The starting design is a 63-residue helical minibinder modelled against the chemotaxis protein CheW from Methanomicrobiales. All structures and outcomes here are computed rather than measured, so real binding may differ.

Target sequence: MDGYIEIVDFELGGEHYALDIHLVREIVEMKPITEIPRTPPYIKGIMNLRGEITTILSLNELLSVPEKMDGDRKIIVLVPETSQGSNVGMIVDDVHSVMHVPESDIDLSREGYGDEVTDYLRGIIKIRREGGGEEDELTSLILWLDMKRLLENFFADAART

Starting binder: MESLPQLLLELQKAANNGGAEEVEKFVKSVKEDIKGNEELREEYGEILEEYAKALIKFLKENQ

Backbone model:
């Protein structure tokens, strides 16, 4: 008996990614970001969201994926528990939909990938469409991110032991 | 010492929880912790000050 996961489908650099919906507090439109000089390039600045200061990151920069400057970019705001109680929002190139995905449609293999993006994947979601013919057809792949691992790697306190 | 990105998130929490006063306290505490470490002073010091200044300005303007 297989379980399901619920994810938000979004884009970075023309590729589809997934983030577990339980990590998402809300998705908002781009608004002016107050930039802060000399921060790492993935820290875009701060924004006021309903009276709370939120740090805005570029997920493209974190994963070394090109930005699409002509898109209708969105901010995925994470639940504070994902970022140790801090308010964090992630800029992405676009957000599509919430999906229910059977675990049987997910390839959990982590062997042999070797680049930065693959190091932060929980798996690859295989999307199949019931075709006009008689068979299910693999139509797309969605890269399922391990957001906690990504944030831990960039924000982890390895020096405080 | 926490990484610089983590320290910036802690400053944001300080701003949200305690306003400008808590931001100032946090920056002072971190600067004391790193004052004997030239590498960390060079890497962290100015950025922390700029981030704190931006947070305080942001708090004033959004009151």
């Amino acid at each position: 008996m297989d379980g399901y996961i619920e994810i938000v489908d979004f884009e970075l650099g023309g590729e589809h990614y997934a983030l577990d919906i339980h990590l998402v507090r809300e998705i908002v439109e781009m608004k002016p970001i107050t930039e802060i000089p000399r921060t790492p390039p993935y820290i875009k600045g701060i924004m006021n969201l309903r009276g709370e200061i939120t740090t805005i990151l570029s997920l493209n920069e974190l994963l070394s994926v090109p930005e699409k400057m002509d898109g209708d970019r969105k901010i995925i705001v994470l639940v504070p528990e994902t970022s140790q109680g801090s308010n964090v929002g992630m800029i992405v190139d676009d957000v599509h939909s919430v999906m229910h995905v059977p675990e049987s449609d997910i390839d959990l293999s982590r062997e042999g990938y070797g680049d930065e993006v693959t190091d932060y994947l929980r798996g690859i979601i295989k999307i199949r469409r019931e075709g006009g013919g008689e068979e299910d057809e693999l139509t797309s792949l969605i890269l399922w991110l391990d957001m906690k691992r990504l944030l831990e790697n960039f924000f982890a306190d390895a020096a405080r032991t | 010492m926490e990484s610089l990105p983590q320290l910036l998130l802690e400053l944001q929490k300080a701003a949200n929880n305690g306003g400008a006063e808590e931001v100032e306290k946090f920056v002072k505490s971190v600067k004391e912790d790193i004052k004997g470490n030239e590498e960390l002073r060079e890497e962290y010091g100015e950025i922390l000050e700029e981030y704190a200044k931006a947070l305080i300005k942001f708090l004033k303007e959004n009151q």

The binder lays its first and third helices against CheW. The first runs from the target's Phe155, past the loop around Ser86, to the strand bearing Ile53 and Thr55. The third covers the target's Ile36, Ile46 and Ile53 and reaches Arg38. Every mutation is in the binder, and each mutant is made from and compared with the incumbent, the best design so far.

## P5R and L8V

Binder Pro5 rests on target Phe155, while Leu8 grazes target Thr39 and Ile43. Do P5R and L8V improve predicted binding?

No, they make it far worse, and the binder has no reliable placement. Losing proline's fit against the aromatic ring or shortening Leu8 could be responsible.

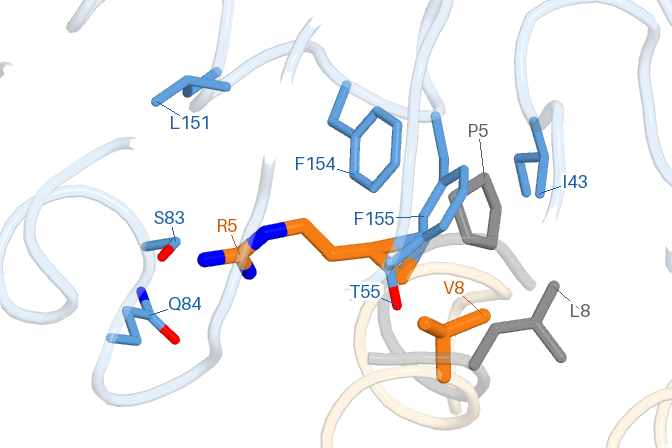
P5R and L8V near target Ile43 and Phe155, with old side chains gray, new ones orange and target residues blue. Each close-up shows one of several predicted models, with close polar atoms joined by dashes; the text counts only contacts that most of the models share.

## Y44W and Y51F

Binder Tyr44 has no lasting target contact. Tyr51 touches target Ile36 and Thr39 and hydrogen-bonds to Thr55. What would you expect Y44W and Y51F to do to binding?

They are predicted to strengthen it, and this mutant becomes the incumbent. Trp44 also makes no lasting contact, while Phe51 gives up the hydrogen bond and lies against target Ile36 and Ile46. A nonpolar ring plausibly suits those isoleucines, though either mutation could account for the gain.

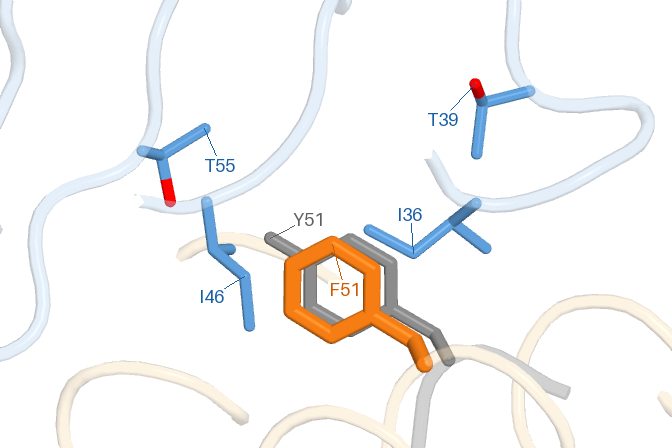
Y51F with target Ile36, Thr39, Ile46 and Thr55.

## E42N and F51S

Binder Glu42 brushes target Arg38, and Phe51 covers target Ile36 and Ile46. With E42N and F51S, how would affinity compare?

Predicted affinity is much lower. Asn42 has no steady partner, and Ser51 only skims target Ile36 and Pro37. Removing the ring probably leaves the hydrophobic patch poorly covered.

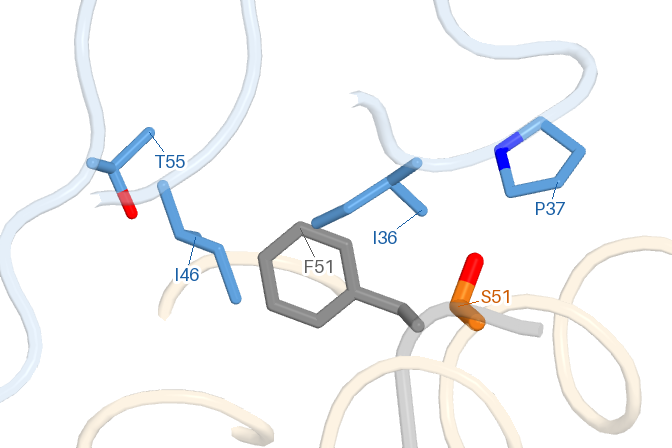
F51S with target Ile36, Pro37 and Ile46.

## S3W, E50M and L59M

Binder Ser3 hydrogen-bonds to the backbone of target Phe155, Glu50 leans on target Pro37, and Leu59 meets target Ile53. Do S3W, E50M and L59M improve modelled binding?

No, it worsens sharply. Trp3 lies against target Ala158 and Thr161, Met50 touches Pro37 and Arg38, and Met59 keeps Ile53. The added packing may not repay the lost serine hydrogen bond.

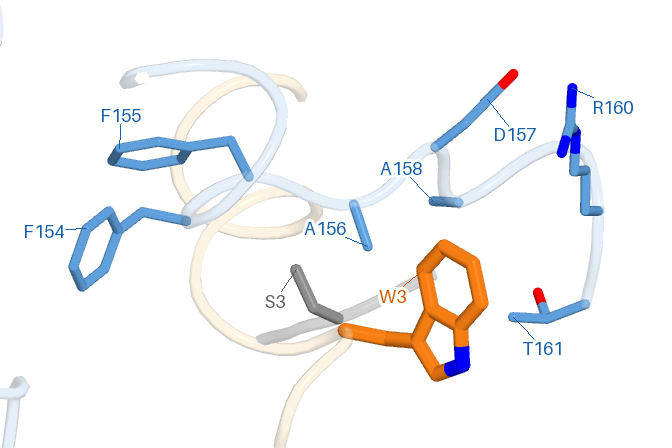
S3W with target Phe155, Ala158 and Thr161.

## L9N, E46W and F51V

Binder Leu9 nestles among target Thr55, Ser86, Val88 and Phe155. Glu46 forms a salt bridge with target Arg38, and Phe51 spans target Ile36 and Ile46. What should L9N, E46W and F51V do to binding?

They are expected to weaken it greatly, and no convincing complex forms. Shrinking hydrophobic side chains on both helices is a likely cause, though the salt bridge goes too.

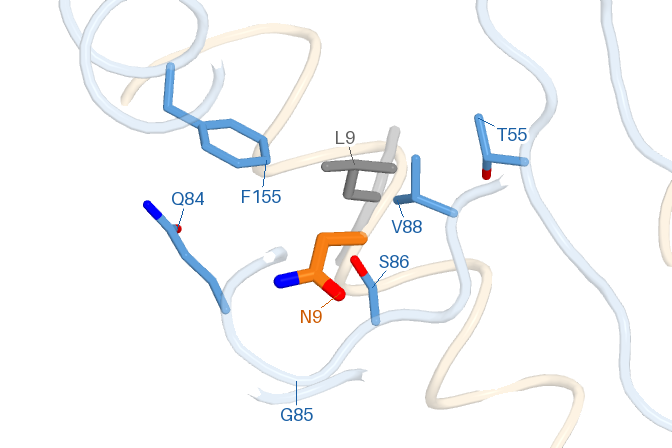
L9N with target Thr55, Ser86, Val88 and Phe155.

## L8E, K13E and L55I

Binder Leu8 lightly contacts target Thr39 and Ile43. Lys13 lies along target Gly85 and Ser86 and hydrogen-bonds to the Gln84 backbone, while Leu55 touches target Ile46 and Ile53. Imagine L8E, K13E and L55I together: how would affinity compare?

It is predicted to be far lower, with the binder's position uncertain. Glutamate cannot donate lysine's hydrogen bond, and a charge at position 8 may be costly to bury.

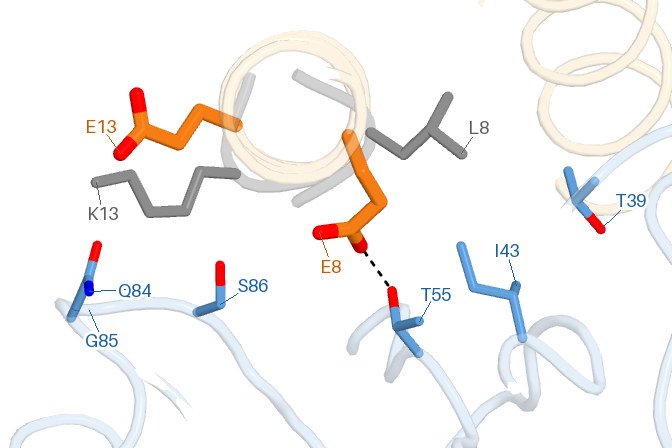
L8E and K13E with target Thr39, Ile43, Gln84 and Ser86.

## Q12N

Binder Gln12 contacts target Ile53 and Asn87, hydrogen-bonding to Thr55 and the Asn87 backbone. Does Q12N improve predicted binding?

No, it makes it much worse. Asn12 keeps target Thr55 and Ile53 and bonds to the Ile53 backbone, but loses Asn87. Being one carbon shorter, it probably cannot span the same gap.

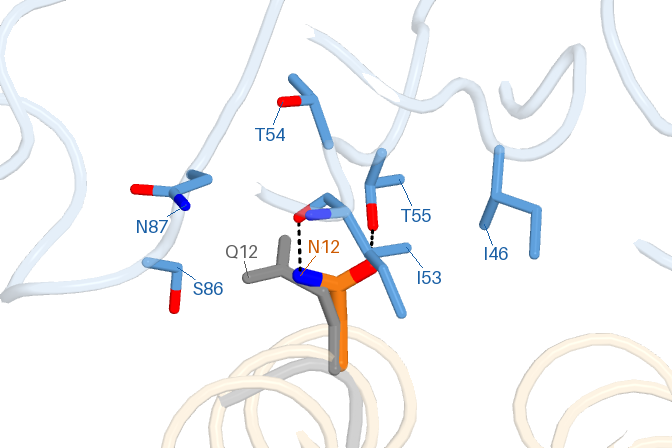
Q12N with target Ile53, Thr55 and Asn87.

## Q12I and N62D

Binder Gln12 links target Thr55 and Asn87, while Asn62 just reaches target Asn48. What would you expect from Q12I and N62D?

Far weaker binding is predicted, without a trustworthy arrangement of the chains. Isoleucine's side chain cannot replace glutamine's hydrogen bonds, a likely explanation, although N62D may contribute.

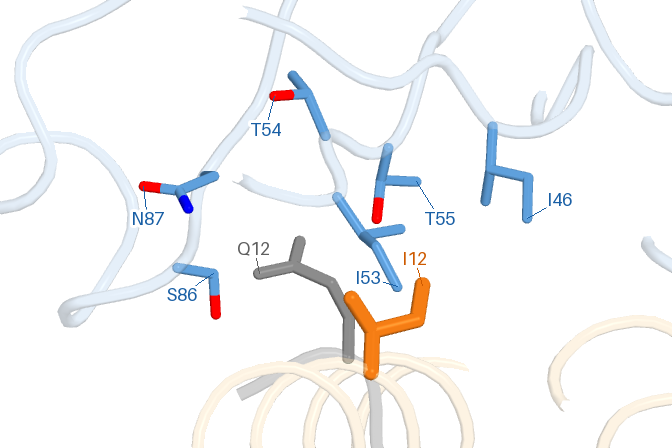
Q12I with target Ile53, Thr55 and Asn87.

## S3W and E43Y

Binder Ser3 bonds to the backbone of target Phe155, and Glu43 has no regular partner on CheW. How would affinity compare after S3W and E43Y?

Computed affinity is much lower. Trp3 settles against target Ala158 and Arg160, and Tyr43 finds no lasting contact. Suspicion again falls on the missing serine hydrogen bond, but S3W is not tested alone.

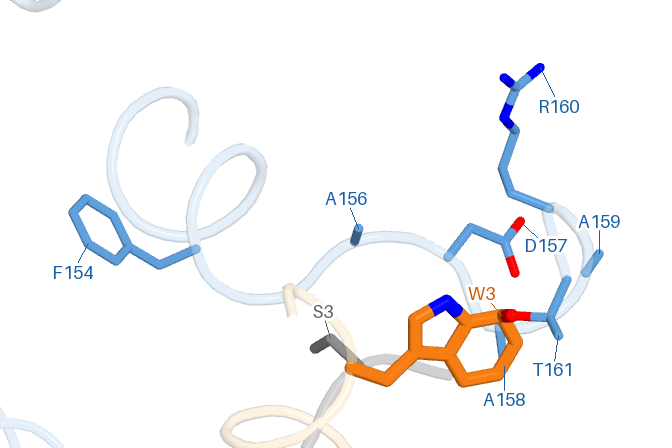
S3W with target Ala158 and Arg160.

## Q6M, E43K and N62S

Binder Gln6 touches target Phe155, Glu43 makes no steady contact, and Asn62 grazes target Asn48. Do Q6M, E43K and N62S improve predicted binding?

No, it falls steeply. Ser62 hydrogen-bonds to target Asn48, but neither Met6 nor Lys43 engages CheW consistently. These small contact changes do not explain so large a drop.

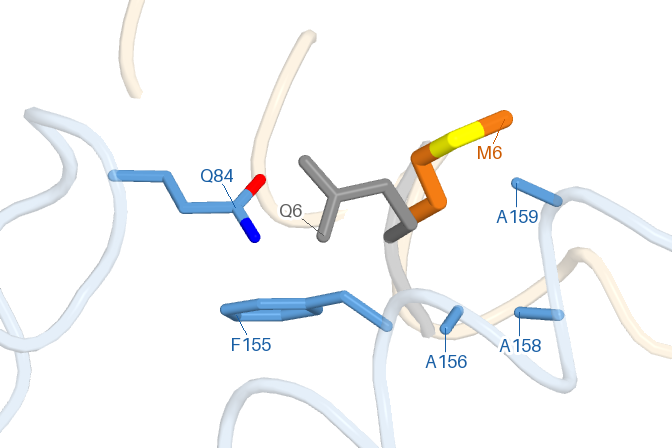
Q6M with target Gln84 and Phe155.

## Q12R

Binder Gln12 sits beside target Ile53, bonded to Thr55 and Asn87. What would you expect Q12R to do to binding?

It is predicted to weaken it severely, leaving no dependable binding position. Arginine is longer and charged, so with shorter asparagine also losing, the site appears to favor glutamine's particular reach and amide.

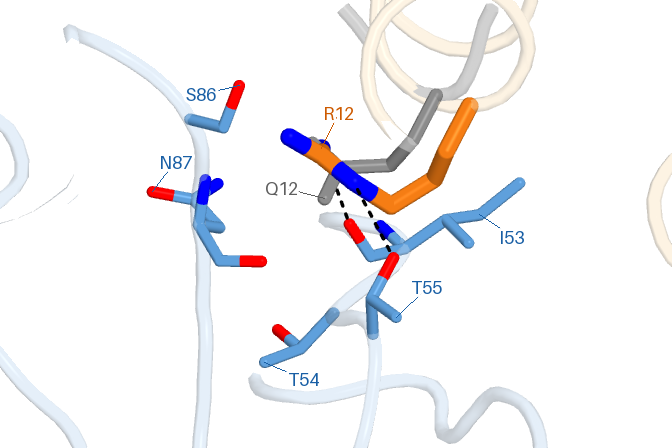
Q12R with target Ile53, Thr55 and Asn87.

## E50S

Binder Glu50 lies against target Pro37. If only E50S is made, how would affinity compare?

Modelled affinity is far lower. Ser50 scarcely reaches target Ile36 and Pro37, and binder Gln6 shifts from target Phe155 to Gln84. Lost packing may matter, as may losing a negative charge near target Arg38.

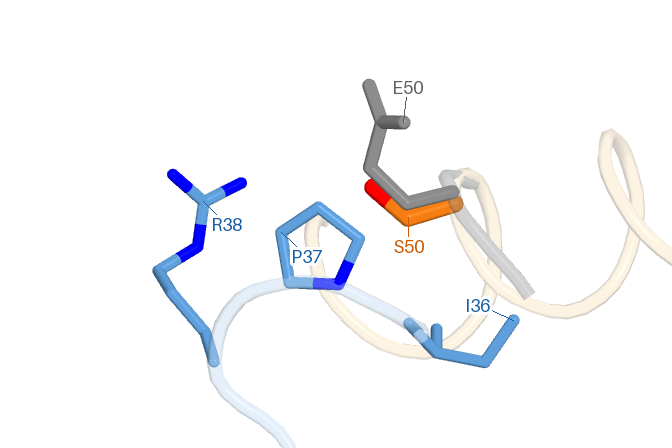
E50S with target Ile36, Pro37 and Arg38.

## S3G, N16R and F58L

Binder Ser3 and Asn16 hydrogen-bond to the backbones of target Phe155 and Ile53, respectively. Phe58 spreads over target Thr34, Ile46, Met47, Asn48 and Ile53. Do S3G, N16R and F58L improve computed binding?

No, they make it far worse. Gly3 loses its bond, Arg16 turns to the backbone of target Gly85, and Leu58 misses target Thr34 and Asn48. Any of these changes could loosen the fit.

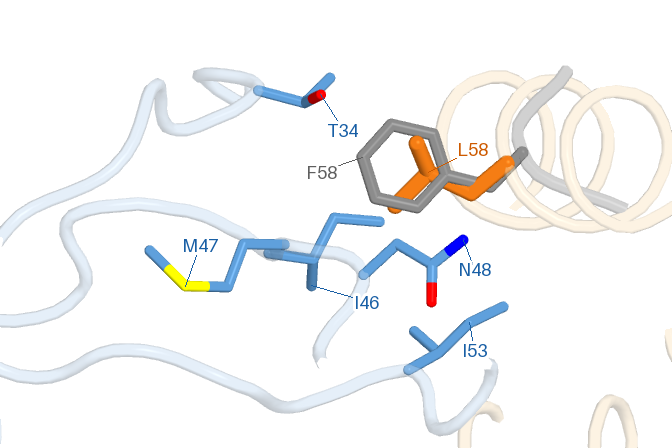
F58L with target Thr34, Ile46, Met47, Asn48 and Ile53.

## L9H and E43D

Binder Leu9 fills the space between target Thr55, Ser86, Val88 and Phe155, while Glu43 has no persistent contact. What should L9H and E43D do to binding?

A large loss is predicted. His9 hydrogen-bonds to target Gln84 and Ser86, binder Lys13 loses its bond to Gln84, and Asp43 brushes target Arg38. New polar bonds seem a poor substitute for leucine's hydrophobic packing.

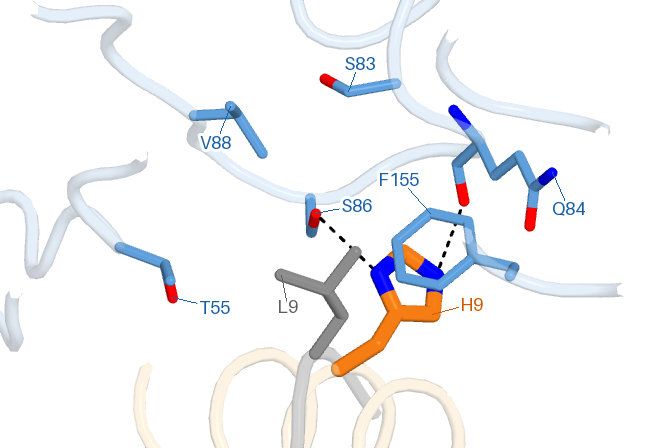
L9H with target Gln84, Ser86, Val88 and Phe155.

## P5A, Q12R and E46F

Binder Pro5 meets target Phe155, Gln12 bonds to target Thr55 and Asn87, and Glu46 pairs with target Arg38. How would a mutant with P5A, Q12R and E46F compare?

Its predicted affinity is much lower, and its placement is unresolved. Q12R does this alone, and the other mutations evidently fail to rescue it.

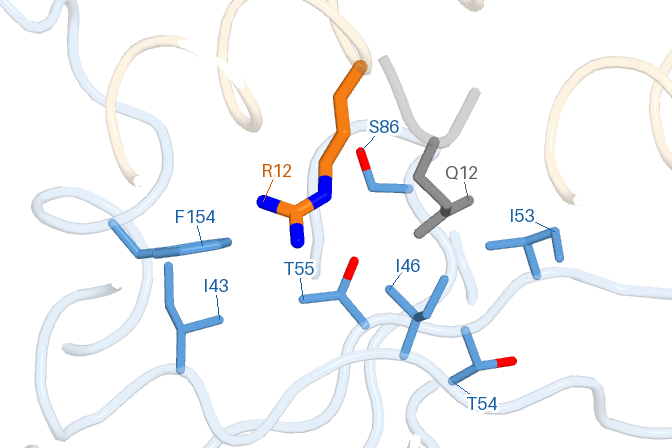
Q12R with target Ile53, Thr55 and Ser86.

## L9R, E43K and E46A

Binder Leu9 contacts target Thr55, Ser86, Val88 and Phe155, Glu43 lacks a steady partner, and Glu46 is salt-bridged to target Arg38. Do L9R, E43K and E46A improve predicted binding?

No, it is far worse, with no credible docking. Arginine probably suits leucine's largely nonpolar niche poorly, and removing acids near target Arg38 may add to the cost.

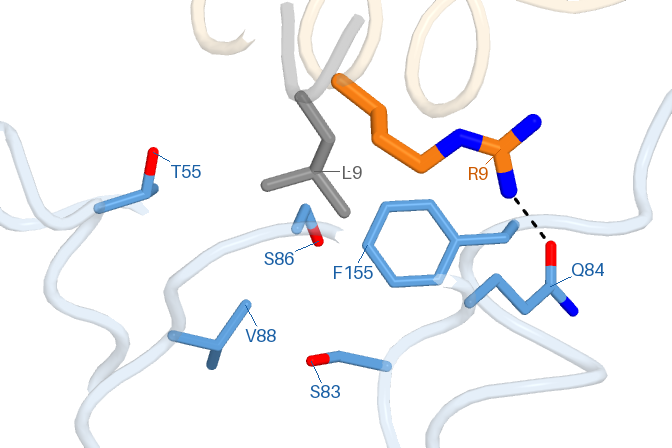
L9R with target Thr55, Ser86, Val88 and Phe155.

## P5W, Q12H and L59D

Binder Pro5 touches target Phe155, Gln12 bridges target Thr55 and Asn87, and Leu59 rests against target Ile53. What would you expect of P5W, Q12H and L59D?

They are predicted to weaken binding greatly, and the binder finds no clear position. Histidine may not reproduce glutamine's geometry, tryptophan may crowd the site, and aspartate brings charge to a hydrophobic contact.

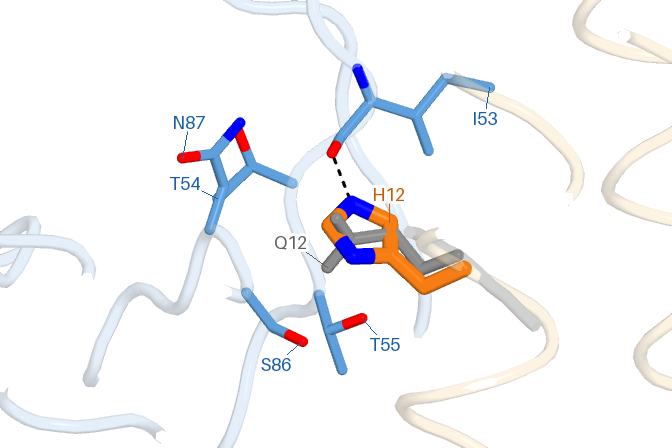
Q12H with target Ile53, Thr55 and Asn87.

## L55Q

Binder Leu55 lies against target Ile46 and Ile53. With L55Q alone, how would affinity compare?

Predicted affinity is higher, and this mutant becomes the incumbent. Gln55 retains only target Ile53. Elsewhere, binder Ser3 gains target Asp157, Gln6 trades Phe155 for a hydrogen bond to Gln84, and Gln12 gains Ser86, while Leu9 loses Thr55 and Val88. The binder may be settling slightly differently, but the local contacts do not explain the gain.

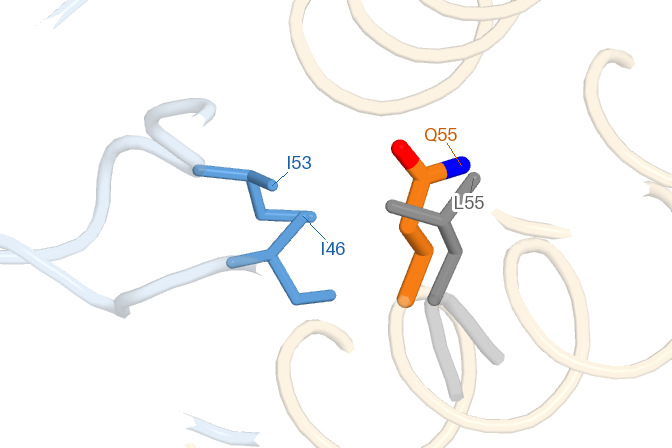
L55Q with target Ile46 and Ile53.

## E46Q, E50D and F51Y

Binder Glu46 forms its salt bridge with target Arg38, Glu50 now just brushes target Ile36, and Phe51 contacts target Ile36, Thr39 and Ile46. Do E46Q, E50D and F51Y improve predicted binding?

Yes, and all are carried forward. Gln46 lies against target Arg38 without the salt bridge, and Asp50 grazes Ile36 and Pro37. Tyr51 keeps target Ile36 and Ile46 and restores the hydrogen bond to Thr55, which binder Leu9 also touches again. Combining ring packing with that bond may help, though no mutation is isolated. Both phenylalanine and tyrosine appear in improved mutants, suggesting that the ring matters most.

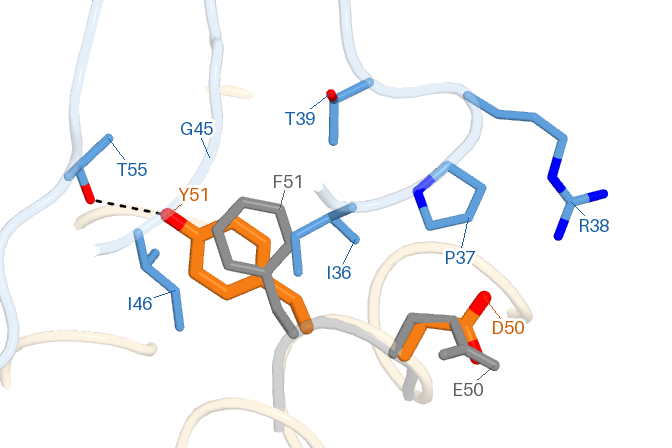
F51Y and E50D with target Ile36, Pro37, Ile46 and Thr55.

## What CheW asks of a binder

That last mutant is the best overall, with a confidently modelled interface and predicted binding far better than the starting design's. It carries Y44W, E46Q, E50D and L55Q, with position 51 back to tyrosine.

Final binder: MESLPQLLLELQKAANNGGAEEVEKFVKSVKEDIKGNEELREEWGQILEDYAKAQIKFLKENQ

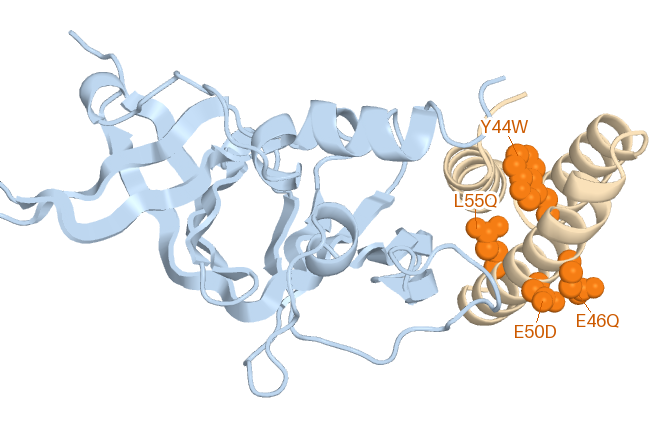
The final complex, with the target pale blue, the binder pale orange and side chains that differ from the start as orange spheres.

Along the binder's first helix, the predictions most clearly favor Gln12, whose amide links target Thr55 and Asn87. They also favor hydrophobic Leu9 and compact Pro5 against target Phe155, with Ser3, Lys13 and Asn16 bonding to the target's backbone, although these positions are only changed in combination.

Along the third helix, they favor aromatic rings at binder positions 51 and 58, over the target's Ile36, Ile46 and Ile53. Glutamine is preferred to leucine at 55. Position 50 does well with an acidic residue, while the salt bridge from position 46 appears dispensable.

The predictions argue against replacing binder Gln12, putting polar or charged residues at 9, shrinking the rings, or placing serine at 50 or tryptophan at 3. Extra contacts elsewhere do not appear to make up for disturbing these positions.